User: The target is a lipocalin-like domain-containing protein from Sordariomycetidae, and the binder is a minibinder of 63 residues.
Target sequence: MVNITGIWNLVSFNIYVNGTSVRQPNGPNPLGKAVIMPQYISFHITTPESAVPLPNETRWRNGADHDIAEIARPFVSYCGRWTAAYLGEQLQLTTAIDVSLDPSWKQRPQRRNVSFVEENGRTYMLLMPVSSLAPTNPGEVSVLKWEKEIS
Starting binder, the first parent: SSDEGLSDEDIEWPIAVLEEIVEEAKARGISNERIAKDLEFQLSQVSNKRLISAIKAMLKEVQ

Folding the sequences together gives this model.
Amino acid sequence: MVNITGIWNLVSFNIYVNGTSVRQPNGPNPLGKAVIMPQYISFHITTPESAVPLPNETRWRNGADHDIAEIARPFVSYCGRWTAAYLGEQLQLTTAIDVSLDPSWKQRPQRRNVSFVEENGRTYMLLMPVSSLAPTNPGEVSVLKWEKEIS
Amino acid sequence: SSDEGLSDEDIEWPIAVLEEIVEEAKARGISNERIAKDLEFQLSQVSNKRLISAIKAMLKEVQ
């Protein structure tokens, strides 16, 4: 099994229909960090547009409800313990959520199909949520592409 | 030691996940031979005696 542990940087987040990207929930340049330890996993994803500080050094918790929503709505953040196991030839990553921005994720384990790609000496991990991170229609497949940090 | 500071939940939860995956594999028509290979891989990844015993029991059920 390719070593899933490490620090990963988000390259893209696309929703596909029949191999064609139809939406980018976090835009063309998403921001994301994944820290995967042998016993624990932590994910943080947002957009550059939402990562802009409020004016006059206003802390985001002191912002107007509209400003708070614009910062929080694109943000995906969760952590928990994980295990990886094959379902046939498909590696699946299962996470038991300890903390998540979306509280509904604690109601059941979160599963992602996992694939690895090597290109030009760089290792990429493709995560495909079994249930979508964003609202989707039938036939849509979400793919998050992560690049492993060189150590 | 098989008891490397793991709680009961640290052992029971991965087993429960594996049981769900085996059930899904059967529902999809994946062969018992393939399921056993997947479980043998998982067995190679663990050192805790309770996890080893549980995975071996699952292997017996598909062989």
All structures and outcomes discussed here are computed predictions, and none of them has been measured in an assay. Take binder Arg28, near the end of helix 1. What does Arg28→Trp do?

Expert: This substitution is predicted to be highly damaging, so the parent stays unchanged. Arg28 only grazes the target's Leu87 in the parent, yet with Trp28 the model no longer settles on a reliable binding pose. A plausible inference is that the bulky aromatic ring is hard to accommodate at this edge of the interface.

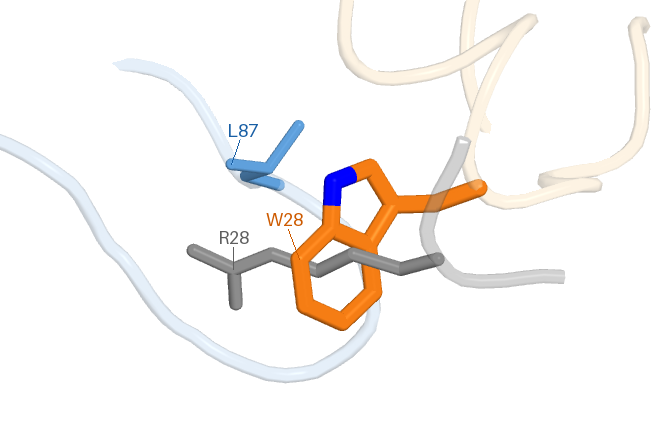
Close-up of binder Arg28→Trp, with the old side chain in gray, the new one in orange and the target's Leu87 in blue. Each close-up shows one of several predicted models, with close polar atoms joined by dashes; only those that persist from model to model count as bonds in the text.

User: Ile21 is also on helix 1. What if it becomes acidic, Ile21→Glu?

Expert: The mutant scores far below the parent and is not carried forward. Ile21 lies against the target's Leu87, one apolar side chain against another. With Glu21, the predicted complex loses its definition, and no contact can be assigned with any trust. The likely problem is that an acidic group is a poor replacement for an apolar one against Leu87.

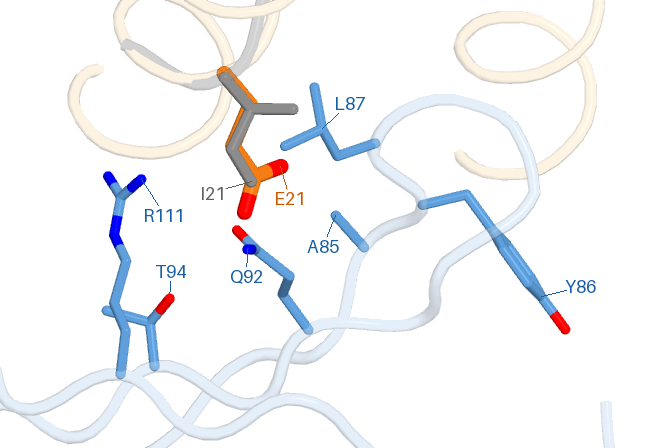
Close-up of binder Ile21→Glu, laid onto the earlier design's pose, with the target's Ala85, Tyr86, Leu87, Gln92, Thr94 and Arg111.

User: Moving to helix 2, how does Asp38→Val fare?

Expert: Predicted affinity is much lower, and the parent keeps Asp38. That residue packs against the target's Tyr86 and Gly88, and its side chain hydrogen-bonds to the backbone of Gly88. Val is similar in size but cannot make that hydrogen bond, which probably contributes to the loss. The model finds no dependable pose for the mutant.

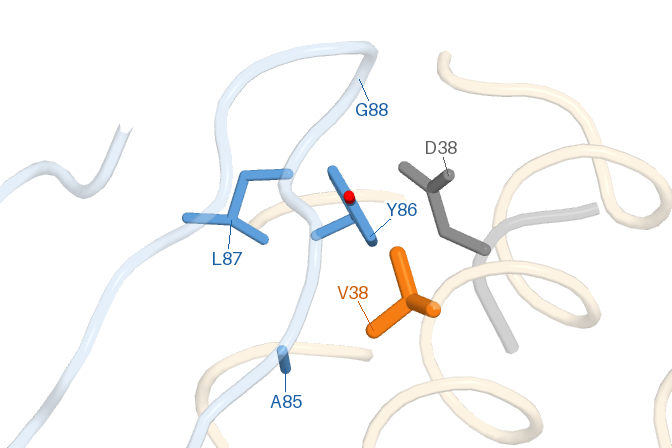
Close-up of binder Asp38→Val, with the target's Ala85, Tyr86, Leu87 and Gly88.

User: Is a smaller side chain easier to accept there, as in Asp38→Ala?

Expert: It is still expected to be a plainly weaker binder than the parent, though the drop is less severe than with Val. Ala38 also lacks a polar group to hydrogen-bond with the backbone of the target's Gly88, and again the binding mode is left uncertain. Both results fit the inference that this position needs a hydrogen-bonding side chain. Asp38 stays.

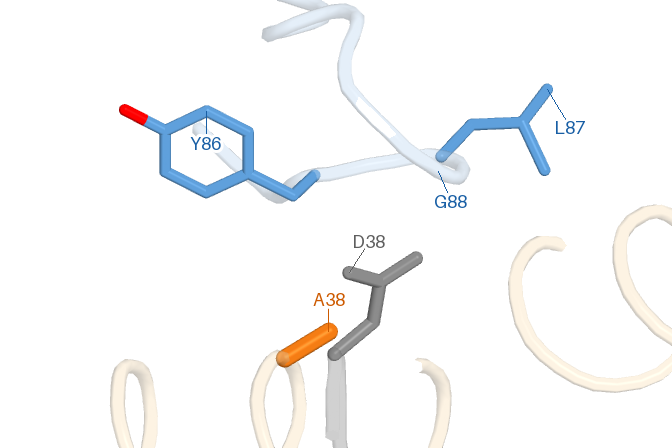
Close-up of binder Asp38→Ala, with the target's Tyr86, Leu87 and Gly88.

User: Phe41 is one helical turn further along. Does adding a hydroxyl, Phe41→Tyr, help?

Expert: No, the substitution is predicted to weaken binding, and Phe41 is retained. In the parent, Phe41 packs against the target's Met1 and Tyr86. Tyr41 keeps the aromatic ring, but the pose becomes unreliable. The added hydroxyl may be unwelcome because it brings a polar group into a largely apolar contact.

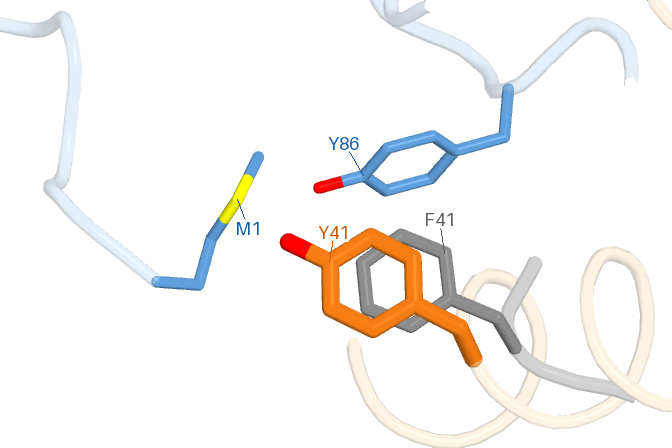
Close-up of binder Phe41→Tyr, with the target's Met1 and Tyr86.

User: What about a site in the loop before helix 1, with Gly5→Asn?

Expert: This one is predicted to be tolerated, with binding essentially level with the parent, so there is no reason to replace Gly5. Neither Gly5 nor Asn5 makes a lasting contact with the target. The mutant does lose the packing and salt bridge between binder Glu9 and the target's Arg81, yet the outcome hardly moves. That suggests the Glu9 contact contributes little.

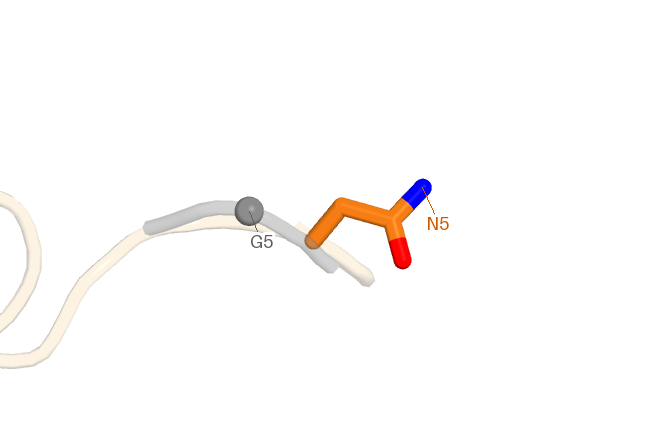
Close-up of binder Gly5→Asn, where no target residue is close enough to be drawn.

User: Arg34 is on helix 2. Is the conservative swap Arg34→Lys just as harmless?

Expert: Far from it: the mutant is expected to be a much weaker binder, and the parent keeps Arg34. Arg34 packs against the target's Gly88, whereas Lys34 comes without a trustworthy pose. Positive charge is preserved, so charge alone cannot account for the result. The listed contacts don't explain why the drop is so large.

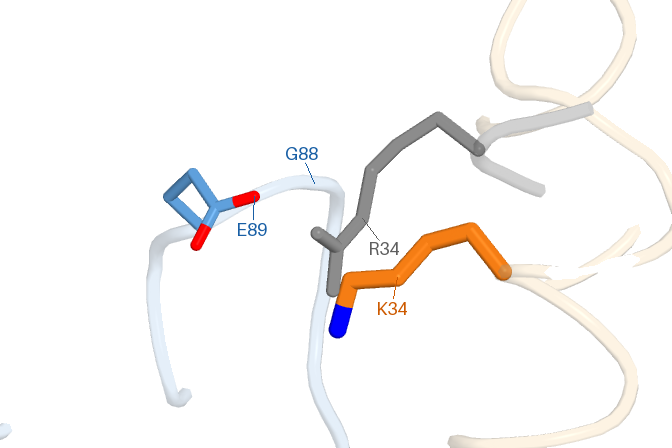
Close-up of binder Arg34→Lys, with the target's Gly88 and Glu89.

User: Back to position 41. What happens with a larger aromatic, Phe41→Trp?

Expert: The substitution is predicted to be strongly advantageous, and Trp41 becomes part of the new parent. Phe41 rests on the target's Met1 and Tyr86; Trp41 keeps Tyr86 and exchanges Met1 for Leu91. Binder Ile30 also gains packing on the target's Gly88. The larger aromatic surface probably suits this apolar patch better.

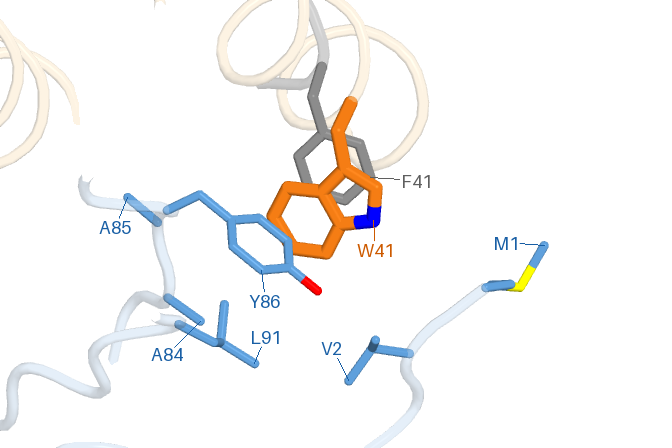
Close-up of binder Phe41→Trp, with the target's Met1, Val2, Ala84, Ala85, Tyr86 and Leu91.

User: With Trp41 now in the parent, could an aliphatic side chain do the same job, as in Trp41→Ile?

Expert: It scores far below the new parent, so Trp41 stays. Ile41 packs on the target's Met1 and Tyr86 but gives up Leu91. Those are the same residues that Phe41 touched, so apolar contact by itself is not enough. Ile offers a smaller surface and no aromatic ring, which likely explains at least part of the loss.

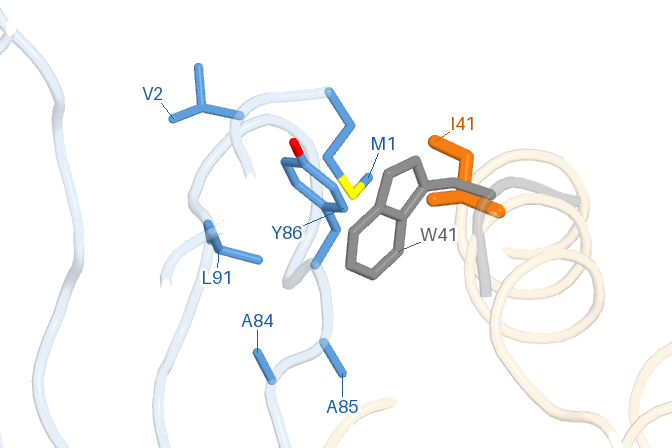
Close-up of binder Trp41→Ile, with the target's Met1, Val2, Ala84, Ala85, Tyr86 and Leu91.

User: Gln42 sits right beside it. What does shortening it, Gln42→Ser, do?

Expert: Predicted affinity is higher, and Ser42 joins Trp41 in the parent. This is not obvious from the site itself: Gln42 packs on the target's Ala85 and its side chain hydrogen-bonds to the backbone of Ala84, while Ser42 merely brushes Ala85. Meanwhile, Trp41 gains packing on Ala84. Perhaps the smaller Ser leaves more room for that neighbor, though the contacts don't prove it.

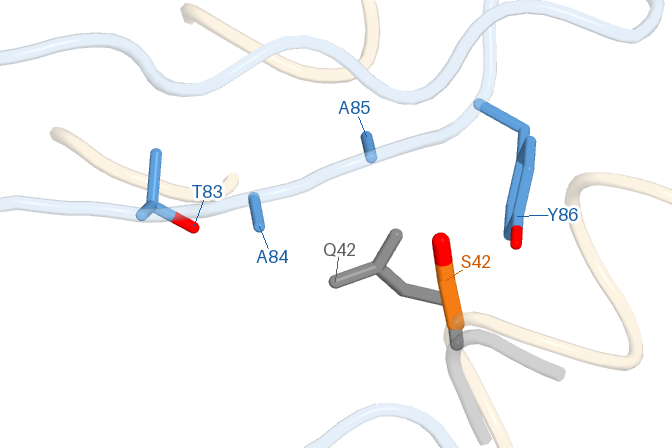
Close-up of binder Gln42→Ser, with the target's Thr83, Ala84, Ala85 and Tyr86.

User: Now the loop between the helices. Can Ile30 be trimmed, Ile30→Ala?

Expert: Trimming it is predicted to be severely damaging, and the parent keeps Ile30. The Ile side chain packs on the target's Leu87, while Ala30 has no stable contact with the target. Trp41 picks up packing on Ala85, but this doesn't make up for the change. The simplest inference is that Ala is too small to cover Leu87.

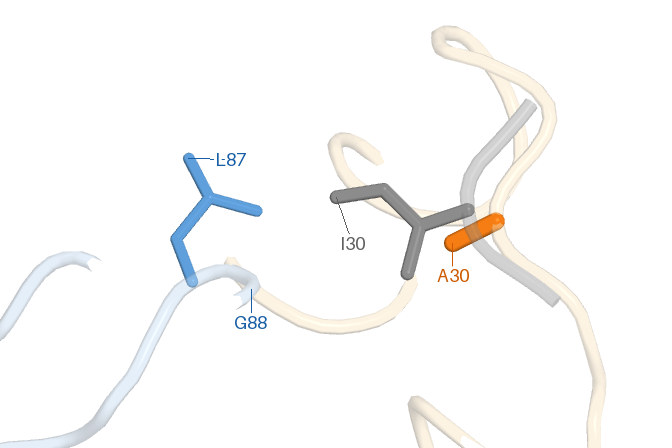
Close-up of binder Ile30→Ala, with the target's Leu87 and Gly88.

User: Trp failed at position 28. Does Arg28→Lys do any better?

Expert: Yes, it is predicted to be tolerated, performing about as well as the parent, which nonetheless retains Arg28. In this parent Arg28 packs on the target's Leu87, and Lys28 does the same. Both are long, flexible, positively charged side chains, so they can plausibly stand in for each other here.

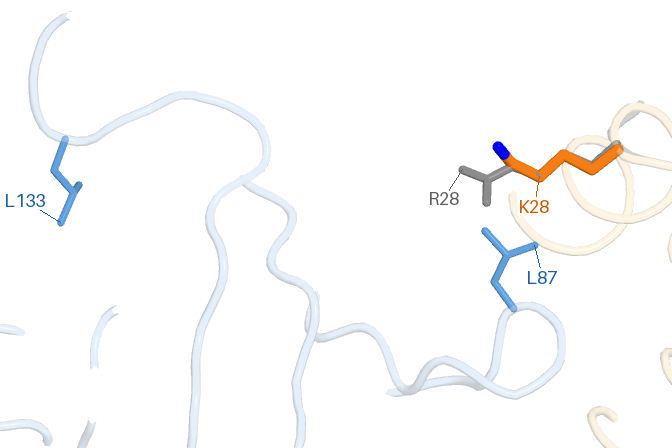
Close-up of binder Arg28→Lys, with the target's Leu87 and Leu133.

User: On helix 1 there is also Trp13. Is another aromatic enough, as in Trp13→Tyr?

Expert: It isn't: the mutant is expected to be a weaker binder, and Trp13 stays in the parent. Trp13 spreads across the target's Arg81, Trp82, Thr83, Thr94, Thr95 and Ala96. Of these, Tyr13 keeps packing only on Ala96. Its smaller side chain probably cannot cover the same surface.

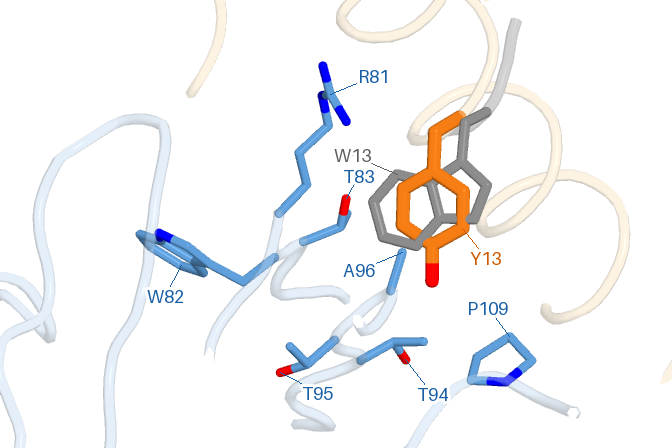
Close-up of binder Trp13→Tyr, with the target's Arg81, Trp82, Thr83, Thr94, Thr95, Ala96 and Pro109.

User: Next is a double mutant: Pro14→Lys on helix 1 with Asp38→Asn on helix 2. What does the pair do?

Expert: Together they are predicted to strengthen binding, and both enter the parent. Pro14 hardly reaches the target's Thr83, whereas Lys14 hydrogen-bonds to Gln39 and to the backbone of Trp82. Asn38 keeps the side-chain hydrogen bond to the backbone of Gly88 and the packing on Tyr86, but loses the packing on Gly88. Binder Leu6 also gains packing on the target's Gln39. The new polar contacts of Lys14 may help, but neither substitution is tested alone, so the gain can't be divided between them.

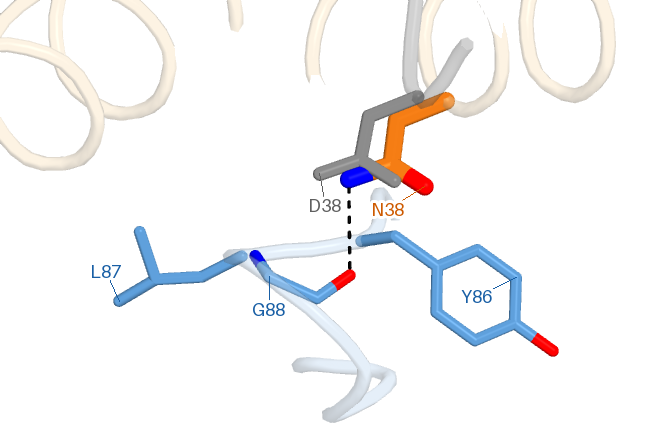
Close-up of binder Asp38→Asn from the double mutant, with the target's Tyr86, Leu87 and Gly88.

User: With Lys14 and Asn38 in place, what about Leu18→Met on helix 1?

Expert: The outcome is neutral, and the parent keeps Leu18. Leu18 makes only marginal contact with the target's Ala85, and Met18 makes no steady contact at all. Exchanging one apolar side chain for another at the fringe appears to matter little.

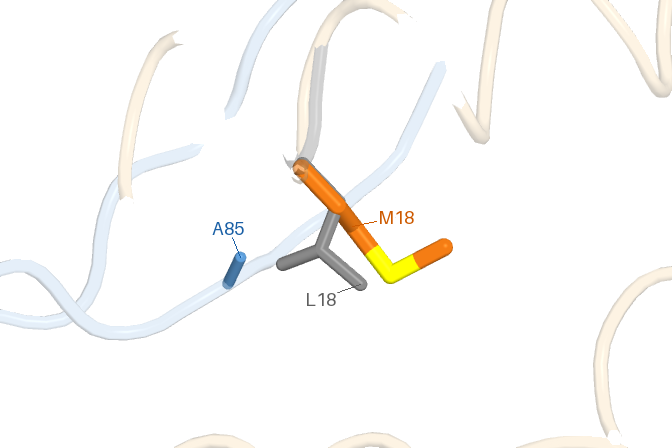
Close-up of binder Leu18→Met, with the target's Ala85.

User: Does removing the negative charge at position 9, with Glu9→Asn, change anything?

Expert: Hardly: the mutant scores level with the parent, and Glu9 is left in place. In the current parent, Glu9 only skims the target's Arg81, and Asn9 does likewise. With so little contact before or after, the negative charge here seems dispensable.

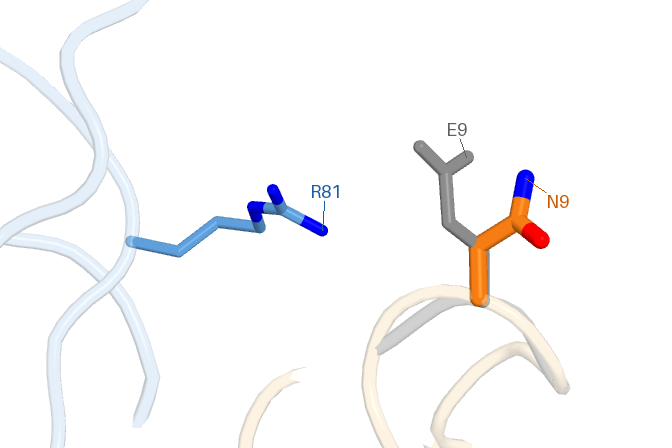
Close-up of binder Glu9→Asn, with the target's Arg81.

User: Further along helix 1, is the shorter acid acceptable in Glu20→Asp?

Expert: It is predicted to be tolerated, with no real gain or loss, so the parent retains Glu20. Glu20 forms a salt bridge with the target's Arg111, while the shorter Asp20 makes only slight contact with it. Elsewhere, binder Asp10 gains packing on the target's Arg81, and Trp41 gains packing on Met1. These gains may offset the lost salt bridge.

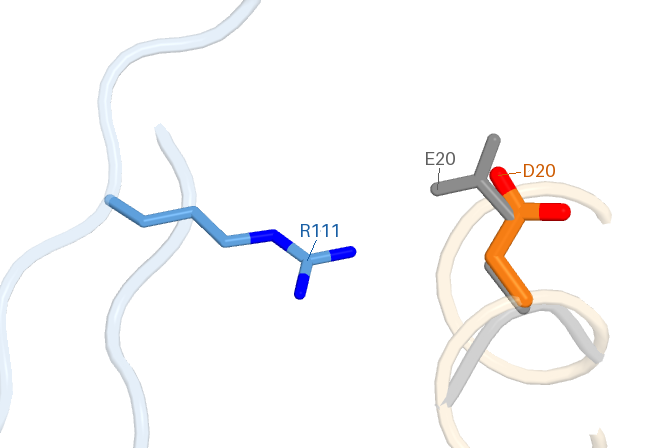
Close-up of binder Glu20→Asp, with the target's Arg111.

User: Consider one more pair on helix 1, Glu9→Ala with Ile21→Lys. Does a basic residue at 21 avoid the trouble seen with Glu?

Expert: The double mutant is expected to bind about as well as the parent, which remains unchanged. Ala9 loses the faint contact with the target's Arg81. Lys21 leaves Leu87, packs on Ala85 and Gln92, and hydrogen-bonds to Gln92, despite lying near the like-charged Arg111. The salt bridge to Arg111 passes from binder Glu20 to Glu24, and Ile30 loses its packing on Leu87. Gains and losses may balance, but the pair doesn't show what either substitution does alone.

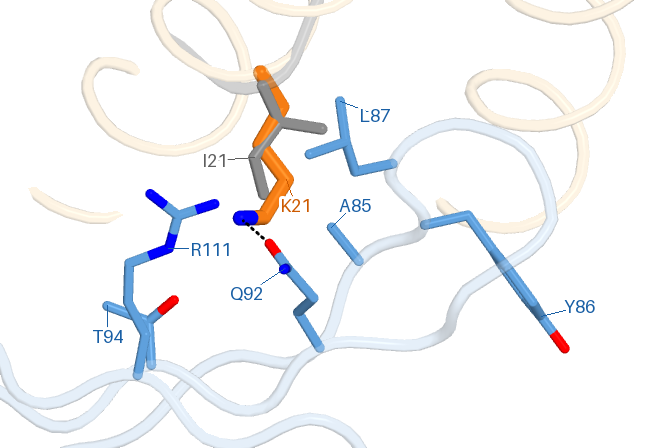
Close-up of binder Ile21→Lys from the double mutant, with the target's Ala85, Tyr86, Leu87, Gln92, Thr94 and Arg111.

User: Which design comes out best overall?

Expert: The best is the parent carrying Pro14→Lys, Asp38→Asn, Phe41→Trp and Gln42→Ser. It is predicted to be a far stronger binder than the starting design.
Final binder sequence: SSDEGLSDEDIEWKIAVLEEIVEEAKARGISNERIAKNLEWSLSQVSNKRLISAIKAMLKEVQ

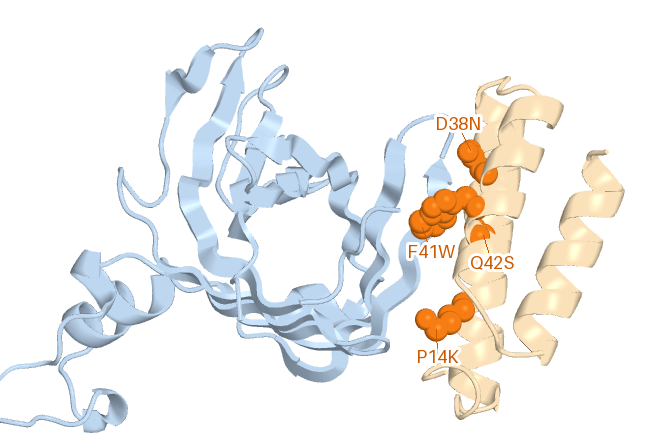
The whole final complex, with the target in pale blue, the binder in pale orange and the side chains that differ from the start as orange spheres.

User: So what does this target want from a binder?

Expert: The predictions favor broad aromatic side chains at two binder positions. Trp13 covers the target's strand surface from Arg81 to Thr83 and from Thr94 to Ala96, and Tyr is a poorer substitute. Trp41 covers Ala84, Tyr86 and Leu91; there Phe is weaker, and Tyr and Ile each fall below the parent they are tested in.

Around the target's Leu87, they favor an apolar side chain of good size at binder position 30, where Ala is too small. Ile suits position 21 and Glu does not; Lys is tolerated there, but only as tested alongside Glu9→Ala. Position 28 accepts Arg or Lys and should not be given Trp.

Near the target's Gly88, position 38 needs a side chain that can hydrogen-bond to the backbone. Asp and Asn both do so, while Val and Ala cannot. Arg34 is best left alone, since even Lys is predicted to be costly. Ser at position 42 is favored over Gln, and Lys14 adds polar contacts with the target's Gln39 and Trp82, although its benefit is not separated from that of Asn38.

Positions 5, 9 and 18 leave more freedom, at least for the substitutions tried. Glu20 can shorten to Asp without a predicted penalty, even though its salt bridge with the target's Arg111 is lost. The main things to avoid are shrinking the side chains that cover the apolar patches, placing an acid against Leu87, and giving up the hydrogen bond to Gly88.